User: The target is the 52 kDa repressor of the inhibitor of the protein kinase, from Trachymyrmex, and the binder is an antibody Fv.

Target sequence: MSKGGFSCVMCKNISGRNAGIKFFRFPKDPEMSKLWLKSCNRMIDRTTEELYKNYRICSDHFNENMYLNDLKTRLLPAAIPNAT

Starting design: VH: EVQLVESGGGLVQPGGSLRLSCAASGFTFSNFFMNWVRQAPGKGLEWVGEIRNKLFSYTTHYAESVKGRFTISRDDSKNSLYLQMNSLKTEDTAVYYCARAPYPVPPSSTPYYYEDPWGQGTTVTVSS VL: DIVMTQTPLSLSVTPGQPASISCKSSQSLDEDYNSPYLNWVLQKPGQSPQRLIYEVSIRDSGVPDRFSGSGSGTDFTLKISRVEAEDVGVYYCMQSGERLTFGQGTKLEIK

How does this design sit on the target?

Expert: Every structure and binding outcome here is a computed prediction, not a measurement. Numbering is sequential along each chain, with no antibody scheme. Binder residues carry VH or VL, and unprefixed residues belong to the target.

At the centre, VH Y103, VH V105 and VH P106 in CDR-H3, together with VL Y37, cover a largely nonpolar patch formed by M66, L68 and L76 to A79. VH F56 lies against M32, L35 and I80. Salt bridges flank this core, linking VH R52 to D29 and E31, VL D32 to R25 and R56, and VL E55 to R74. Each trial is compared with the parent, meaning the best design so far.

User: What happens with VH P106→Y and VH P107→E?

Expert: Predicted binding is greatly reduced. In the parent, VH P106 rests on M66, L76, A78 and A79, and VH P107 makes a backbone hydrogen bond to N65. The variant has no reliable pose, so its contacts are unknown. Proline restricts the backbone, and losing both may loosen CDR-H3.

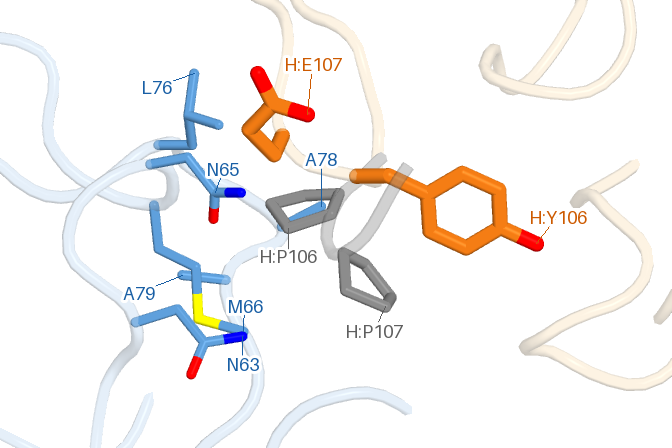
VH P106→Y and VH P107→E near N65, M66, L76 and A78, with old side chains gray, new ones orange and target residues blue. These views use one predicted model apiece and draw its polar contacts as dashes; the text counts only contacts that most of the models share.

User: How about VH T59→H with VL N34→E?

Expert: This pair reduces predicted binding. VH T59 in CDR-H2 hydrogen-bonds to E31, while VL N34 in CDR-L1 only grazes F24, R25 and T73. The variant's placement is uncertain, but histidine may be too bulky to reproduce threonine's bond.

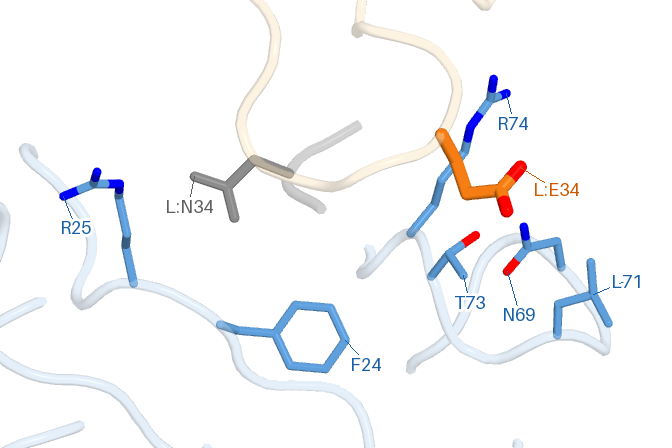
VL N34→E, overlaid on the parent's pose, near F24, R25 and T73.

User: And VL Y33→Q with VL N34→R?

Expert: Predicted binding is improved, and this variant becomes the parent. Both original CDR-L1 residues only skim the target, as does the new VL Q33. VL R34, however, hydrogen-bonds to the backbone of L76 and P77. Arginine's long reach and multiple donors suit exposed carbonyls, which may explain the gain, though neither mutation is tested alone.

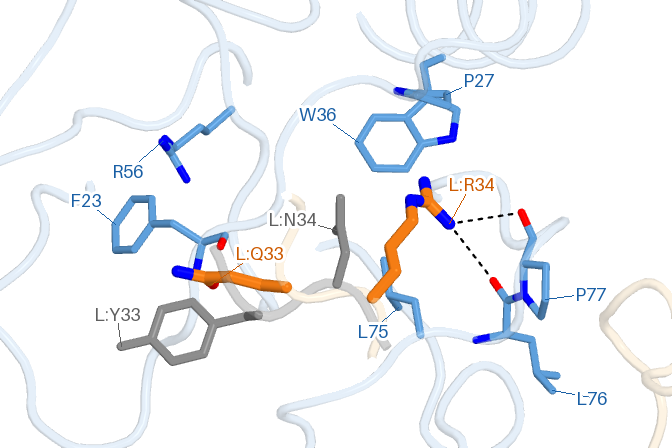
VL Y33→Q and VL N34→R with F23, R56, L76 and P77.

User: What do VH Y103→F and VH P106→H do?

Expert: They sharply reduce predicted binding. VH Y103 lies across L68, L76 and P77, beside the surface covered by VH P106. No dependable pose emerges. Phenylalanine keeps the ring, so histidine is a tempting suspect, but the lost hydroxyl could also matter.

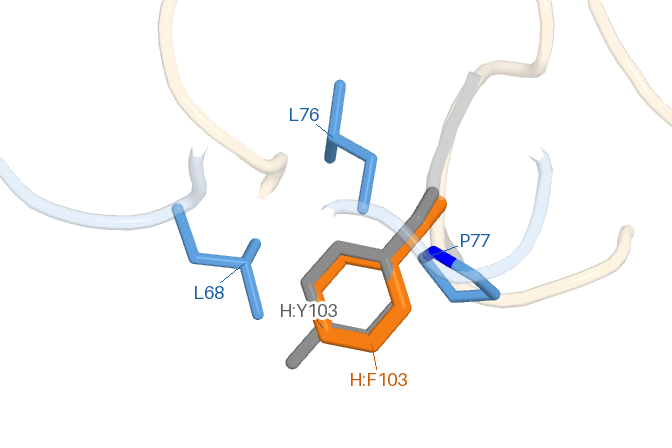
VH Y103→F beside L68, L76 and P77.

User: What about VH Y103→V with VH P107→Q?

Expert: Predicted binding is much reduced. VH P107 only brushes N65 in this parent, though it may shape the loop, and valine probably cannot span the patch that the tyrosine covers. Both ideas are inferences, since the variant cannot be placed reliably.

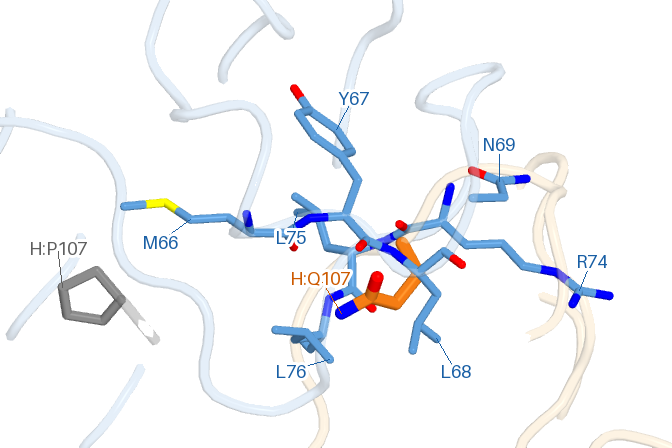
VH P107→Q, superimposed on the parent's pose, near M66, L68 and L76.

User: How do VL D32→T and VL Q33→F fare?

Expert: There is a large reduction in predicted binding. VL D32 rests against R25, and VL Q33 makes only glancing contacts. The new contacts are unresolved, but removing a negative charge beside a target arginine is a plausible cost.

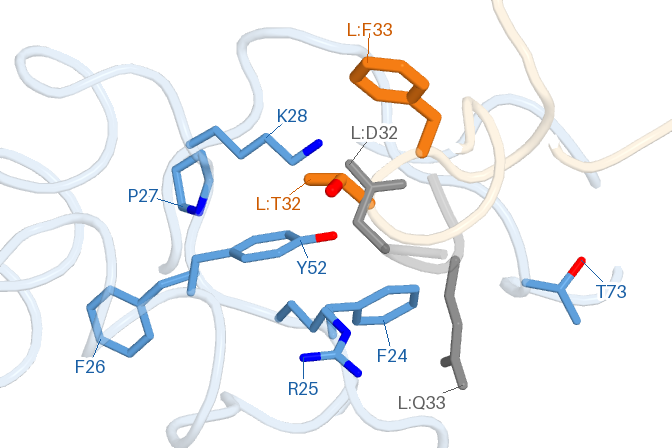
VL D32→T and VL Q33→F, overlaid on the parent's pose, near F24, R25 and K28.

User: Suppose the mutations are VH P106→L and VL Q27→W?

Expert: Predicted binding is strongly reduced. VL Q27 in CDR-L1 hydrogen-bonds to K28, and tryptophan's side chain offers no equivalent acceptor. Leucine keeps the CDR-H3 site nonpolar but changes its shape. Without a trustworthy pose, either could be responsible.

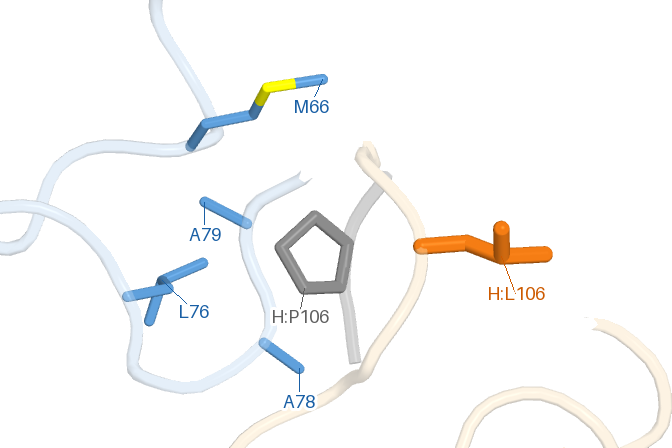
VH P106→L beside M66, L76, A78 and A79.

User: What follows from VH F56→N with VL S35→D?

Expert: Predicted binding is reduced by a wide margin. VH F56 in CDR-H2 nestles among E31, M32, L35, A78 and I80, while VL S35 touches R74. Aspartate might seem to suit that arginine, yet the variant finds no convincing pose. Small, polar asparagine probably replaces the ring's packing poorly.

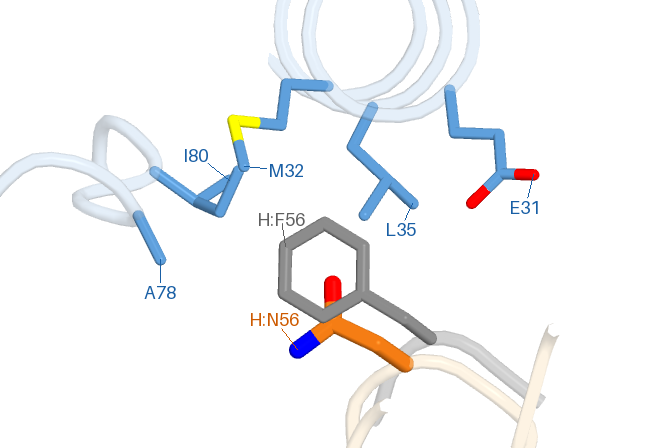
VH F56→N, laid onto the parent's pose, near M32, L35 and I80.

User: And VH R52→T with VH P104→V?

Expert: These mutations greatly reduce predicted binding. VH R52 in CDR-H2 forms salt bridges with D29 and E31, which a short, neutral threonine cannot make. VH P104 sits against L76 and may also brace CDR-H3. How the variant would sit is unclear.

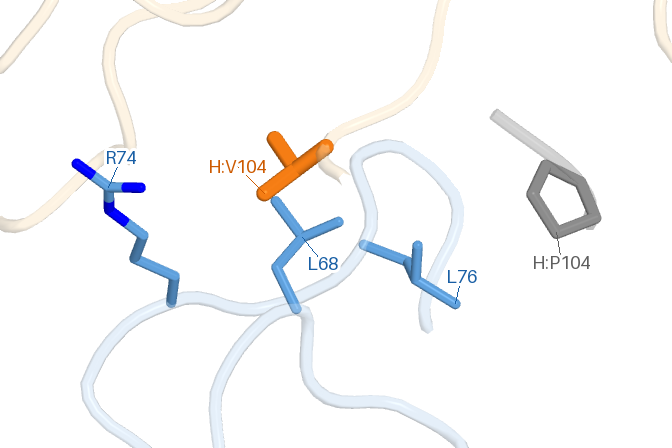
VH P104→V, overlaid on the parent's pose, near L68, R74 and L76.

User: What is the result of VH S108→G and VL R34→S?

Expert: Predicted binding is heavily reduced. The variant's contacts are uncertain, but serine is probably too short for the bonds that VL R34 makes to the L76 and P77 backbone. VH S108 hardly meets N65, although glycine there could make CDR-H3 more mobile.

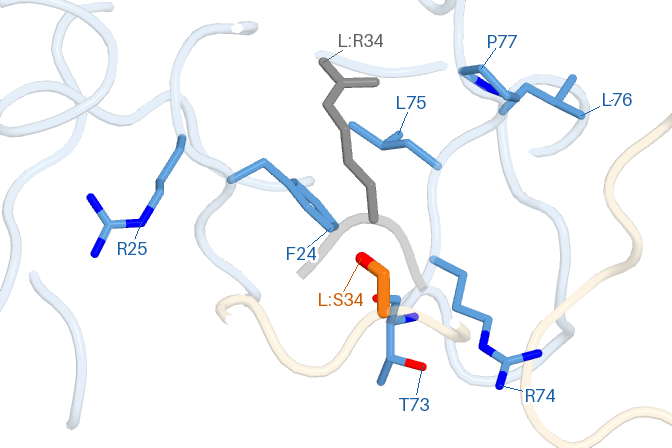
VL R34→S, superimposed on the parent's pose, near L75, L76 and P77.

User: How about VH Y103→R with VL G97→N?

Expert: This trial leaves predicted binding far reduced. Arginine brings a charge to the position covering nonpolar L68, L76 and P77, and asparagine adds bulk where VL G97 in CDR-L3 just reaches P77. Either could disturb the core, but there is no reliable pose to check.

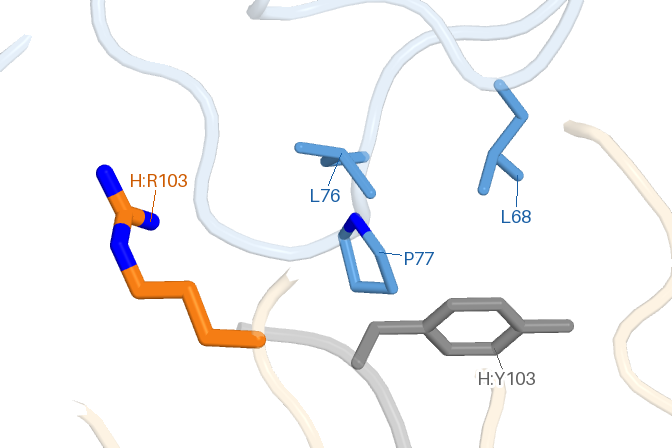
VH Y103→R, laid onto the parent's pose, beside L68, L76 and P77.

User: What happens with VH N31→D and VH P106→N?

Expert: They improve predicted binding, and both carry forward into the new parent. VH N106 keeps the contact with M66, trades L76, A78 and A79 for I80, and hydrogen-bonds to the I80 backbone. A compact amide seems well suited to this exposed main chain. Elsewhere, VH L55 gains contact with I80 and VH Y113 with L68, while VL Q27 loses its bond to K28. Neither VH N31 nor VH D31 in CDR-H1 touches the target steadily, but an indirect contribution remains possible.

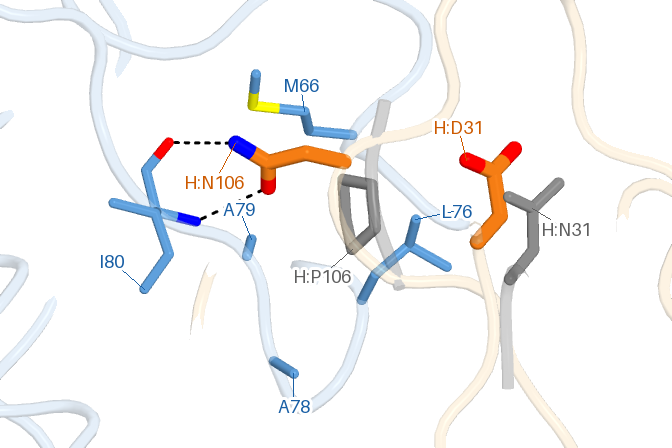
VH P106→N and VH N31→D, shown with M66, L76, A78 and I80.

User: And VH P104→I with VH N106→I?

Expert: Predicted binding is sharply reduced. Isoleucine's side chain cannot hydrogen-bond, so the link from VH N106 to I80 may be lost. VH P104 now only grazes L76, suggesting that any role it has is structural. The variant has no settled pose.

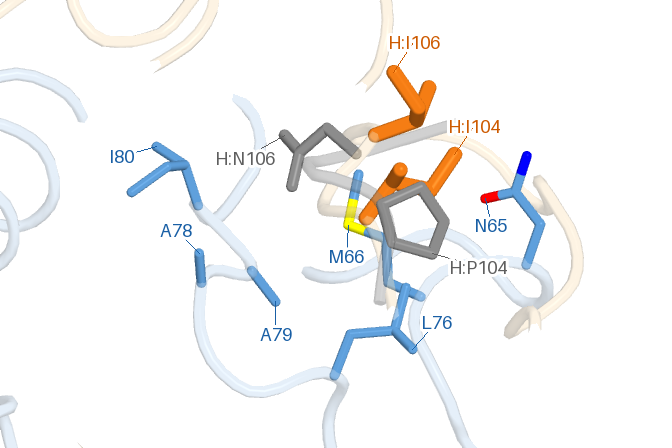
VH P104→I and VH N106→I, overlaid on the parent's pose, near M66, L76 and I80.

User: What do VL E31→A and VL R34→W give?

Expert: They give greatly reduced predicted binding. VL E31 forms a salt bridge with K28, whereas alanine makes no steady contact. VL R34 only brushes R25, W36 and P77 in this parent, while tryptophan presses against P27, L75 and P77 and bonds to the L76 backbone. VL Q33 also gains contacts with F24 and R25, but VH Y113 leaves L68. The lost salt bridge may outweigh the gains, so added contacts alone are a poor guide.

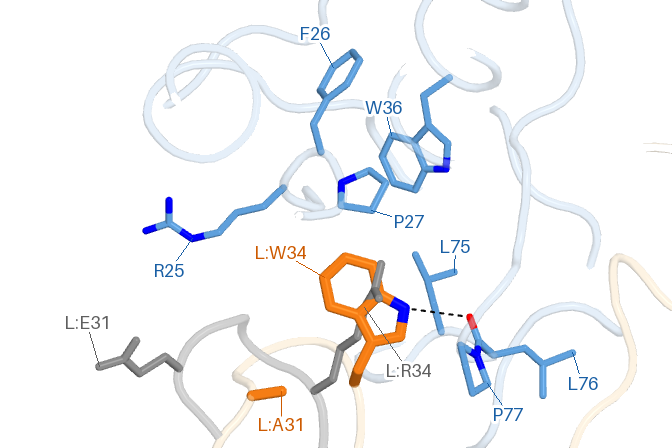
VL R34→W and VL E31→A with P27, L75, L76 and P77.

User: How do VH F56→S and VL Y37→D fare?

Expert: Predicted binding is severely reduced. VH F56 covers M32, L35 and I80, while VL Y37 in CDR-L1 lies on L68 and P77 and bonds to the L75 backbone. No credible pose results, plausibly because small polar groups replace both rings on nonpolar surfaces.

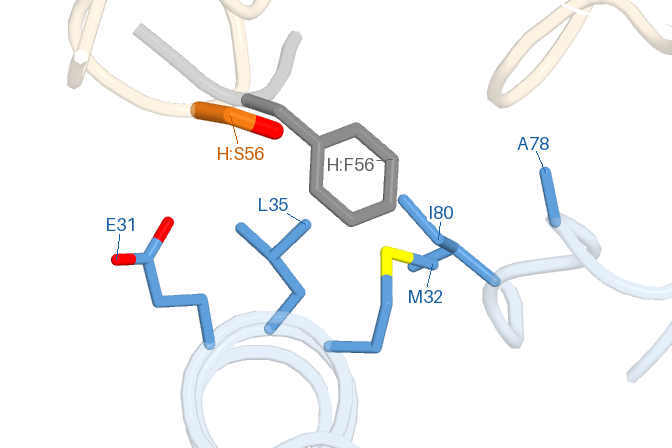
VH F56→S beside M32, L35 and I80.

User: What about VH L55→F with VH F56→L?

Expert: The swap strongly reduces predicted binding. In the parent, VH L55 touches only I80, while VH F56 also reaches the helix bearing E31, M32 and L35. The new arrangement is uncertain, but since composition stays the same, the ring's location appears to matter.

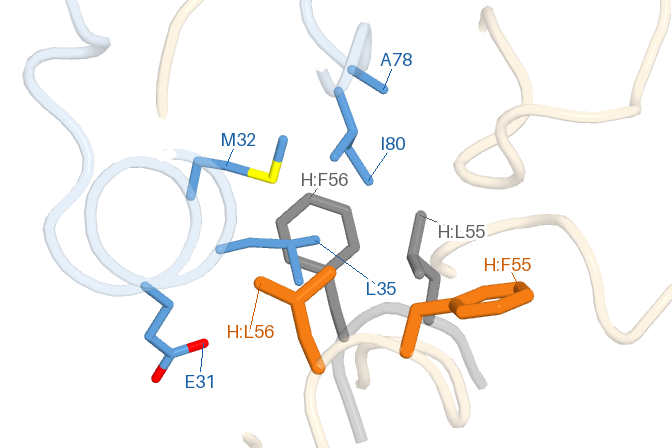
VH L55→F and VH F56→L near M32, L35 and I80.

User: And VL Q33→Y with VL Y37→F?

Expert: Predicted binding is essentially unchanged, so the parent stays. VL F37 keeps the packing against L68 and P77 but loses the bond to L75. VL Y33 lies along F24 to P27 and against L75, where glutamine only skimmed the target, and VH S108 loses a backbone bond to N65. The VL Y37 hydroxyl may be dispensable, or the new packing may offset its loss.

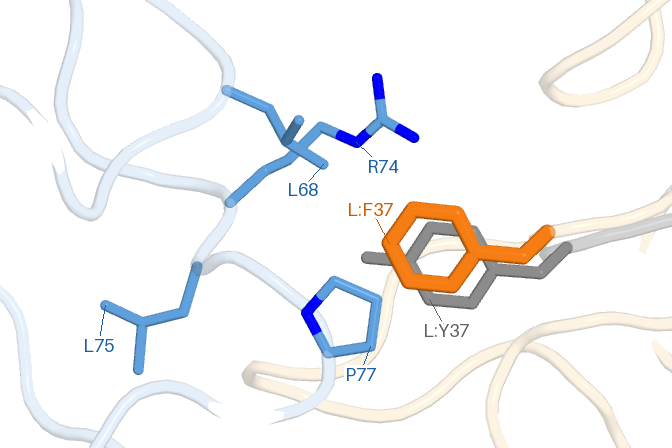
VL Y37→F beside L68, L75 and P77.

User: What comes of VH N106→G with VL Y37→P?

Expert: Predicted binding is much reduced. Glycine removes the side chain that meets M66 and I80, and proline replaces the aromatic ring over L68 and P77. Both may also alter loop shape, though the variant cannot be placed well enough to tell.

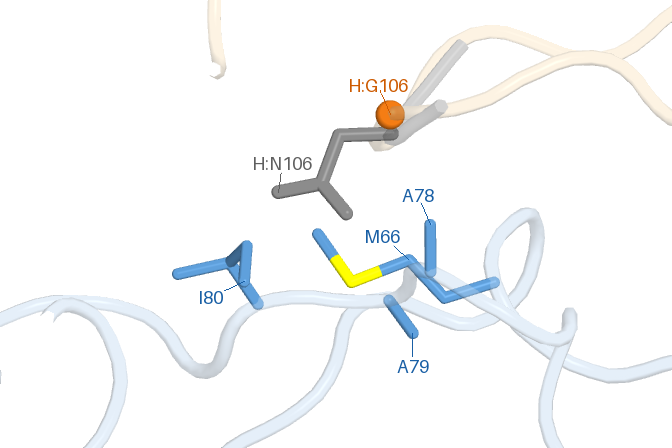
VH N106→G, laid onto the parent's pose, near M66, A79 and I80.

User: Which design is best overall?

Expert: It is the one carrying VL Y33→Q, VL N34→R, VH N31→D and VH P106→N. Its predicted binding is greatly improved over the start, and its interface is modelled with confidence.

Final design: VH: EVQLVESGGGLVQPGGSLRLSCAASGFTFSDFFMNWVRQAPGKGLEWVGEIRNKLFSYTTHYAESVKGRFTISRDDSKNSLYLQMNSLKTEDTAVYYCARAPYPVNPSSTPYYYEDPWGQGTTVTVSS VL: DIVMTQTPLSLSVTPGQPASISCKSSQSLDEDQRSPYLNWVLQKPGQSPQRLIYEVSIRDSGVPDRFSGSGSGTDFTLKISRVEAEDVGVYYCMQSGERLTFGQGTKLEIK

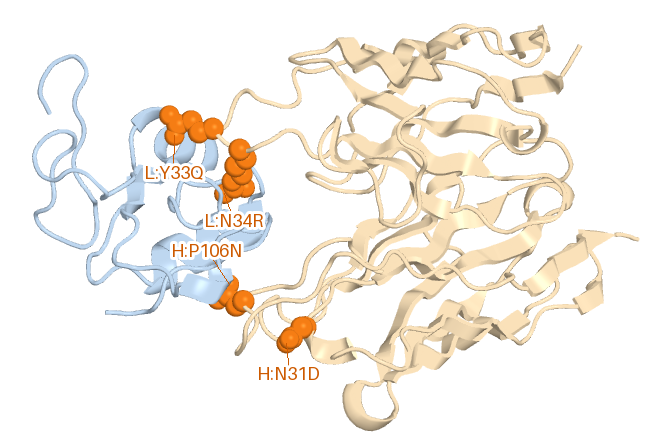
The whole final complex, with the target pale blue, the binder pale orange and side chains that differ from the start as orange spheres.

User: What does this target want from a binder?

Expert: The predictions favor aromatic rings on its nonpolar surfaces: VH F56 against M32, L35 and I80, VH Y103 across L68, L76 and P77, and VL Y37 over L68 and P77, where phenylalanine is tolerated alongside VL Q33→Y. They favor asparagine at VH position 106, bonding to the I80 backbone, and arginine at VL position 34, although that residue's backbone bonds do not persist in the final model. Around the core, they favor complementary charges, with VH R52 facing D29 and E31, VL E31 facing K28, and VL E55 facing R74.

Because the mutations come in pairs, each single-position lesson is an inference. With that caution, the predictions argue against shrinking or charging the core rings, removing the flanking salt bridges, replacing VH P104 or VH P107, and putting glycine or a bulky side chain at VH position 106.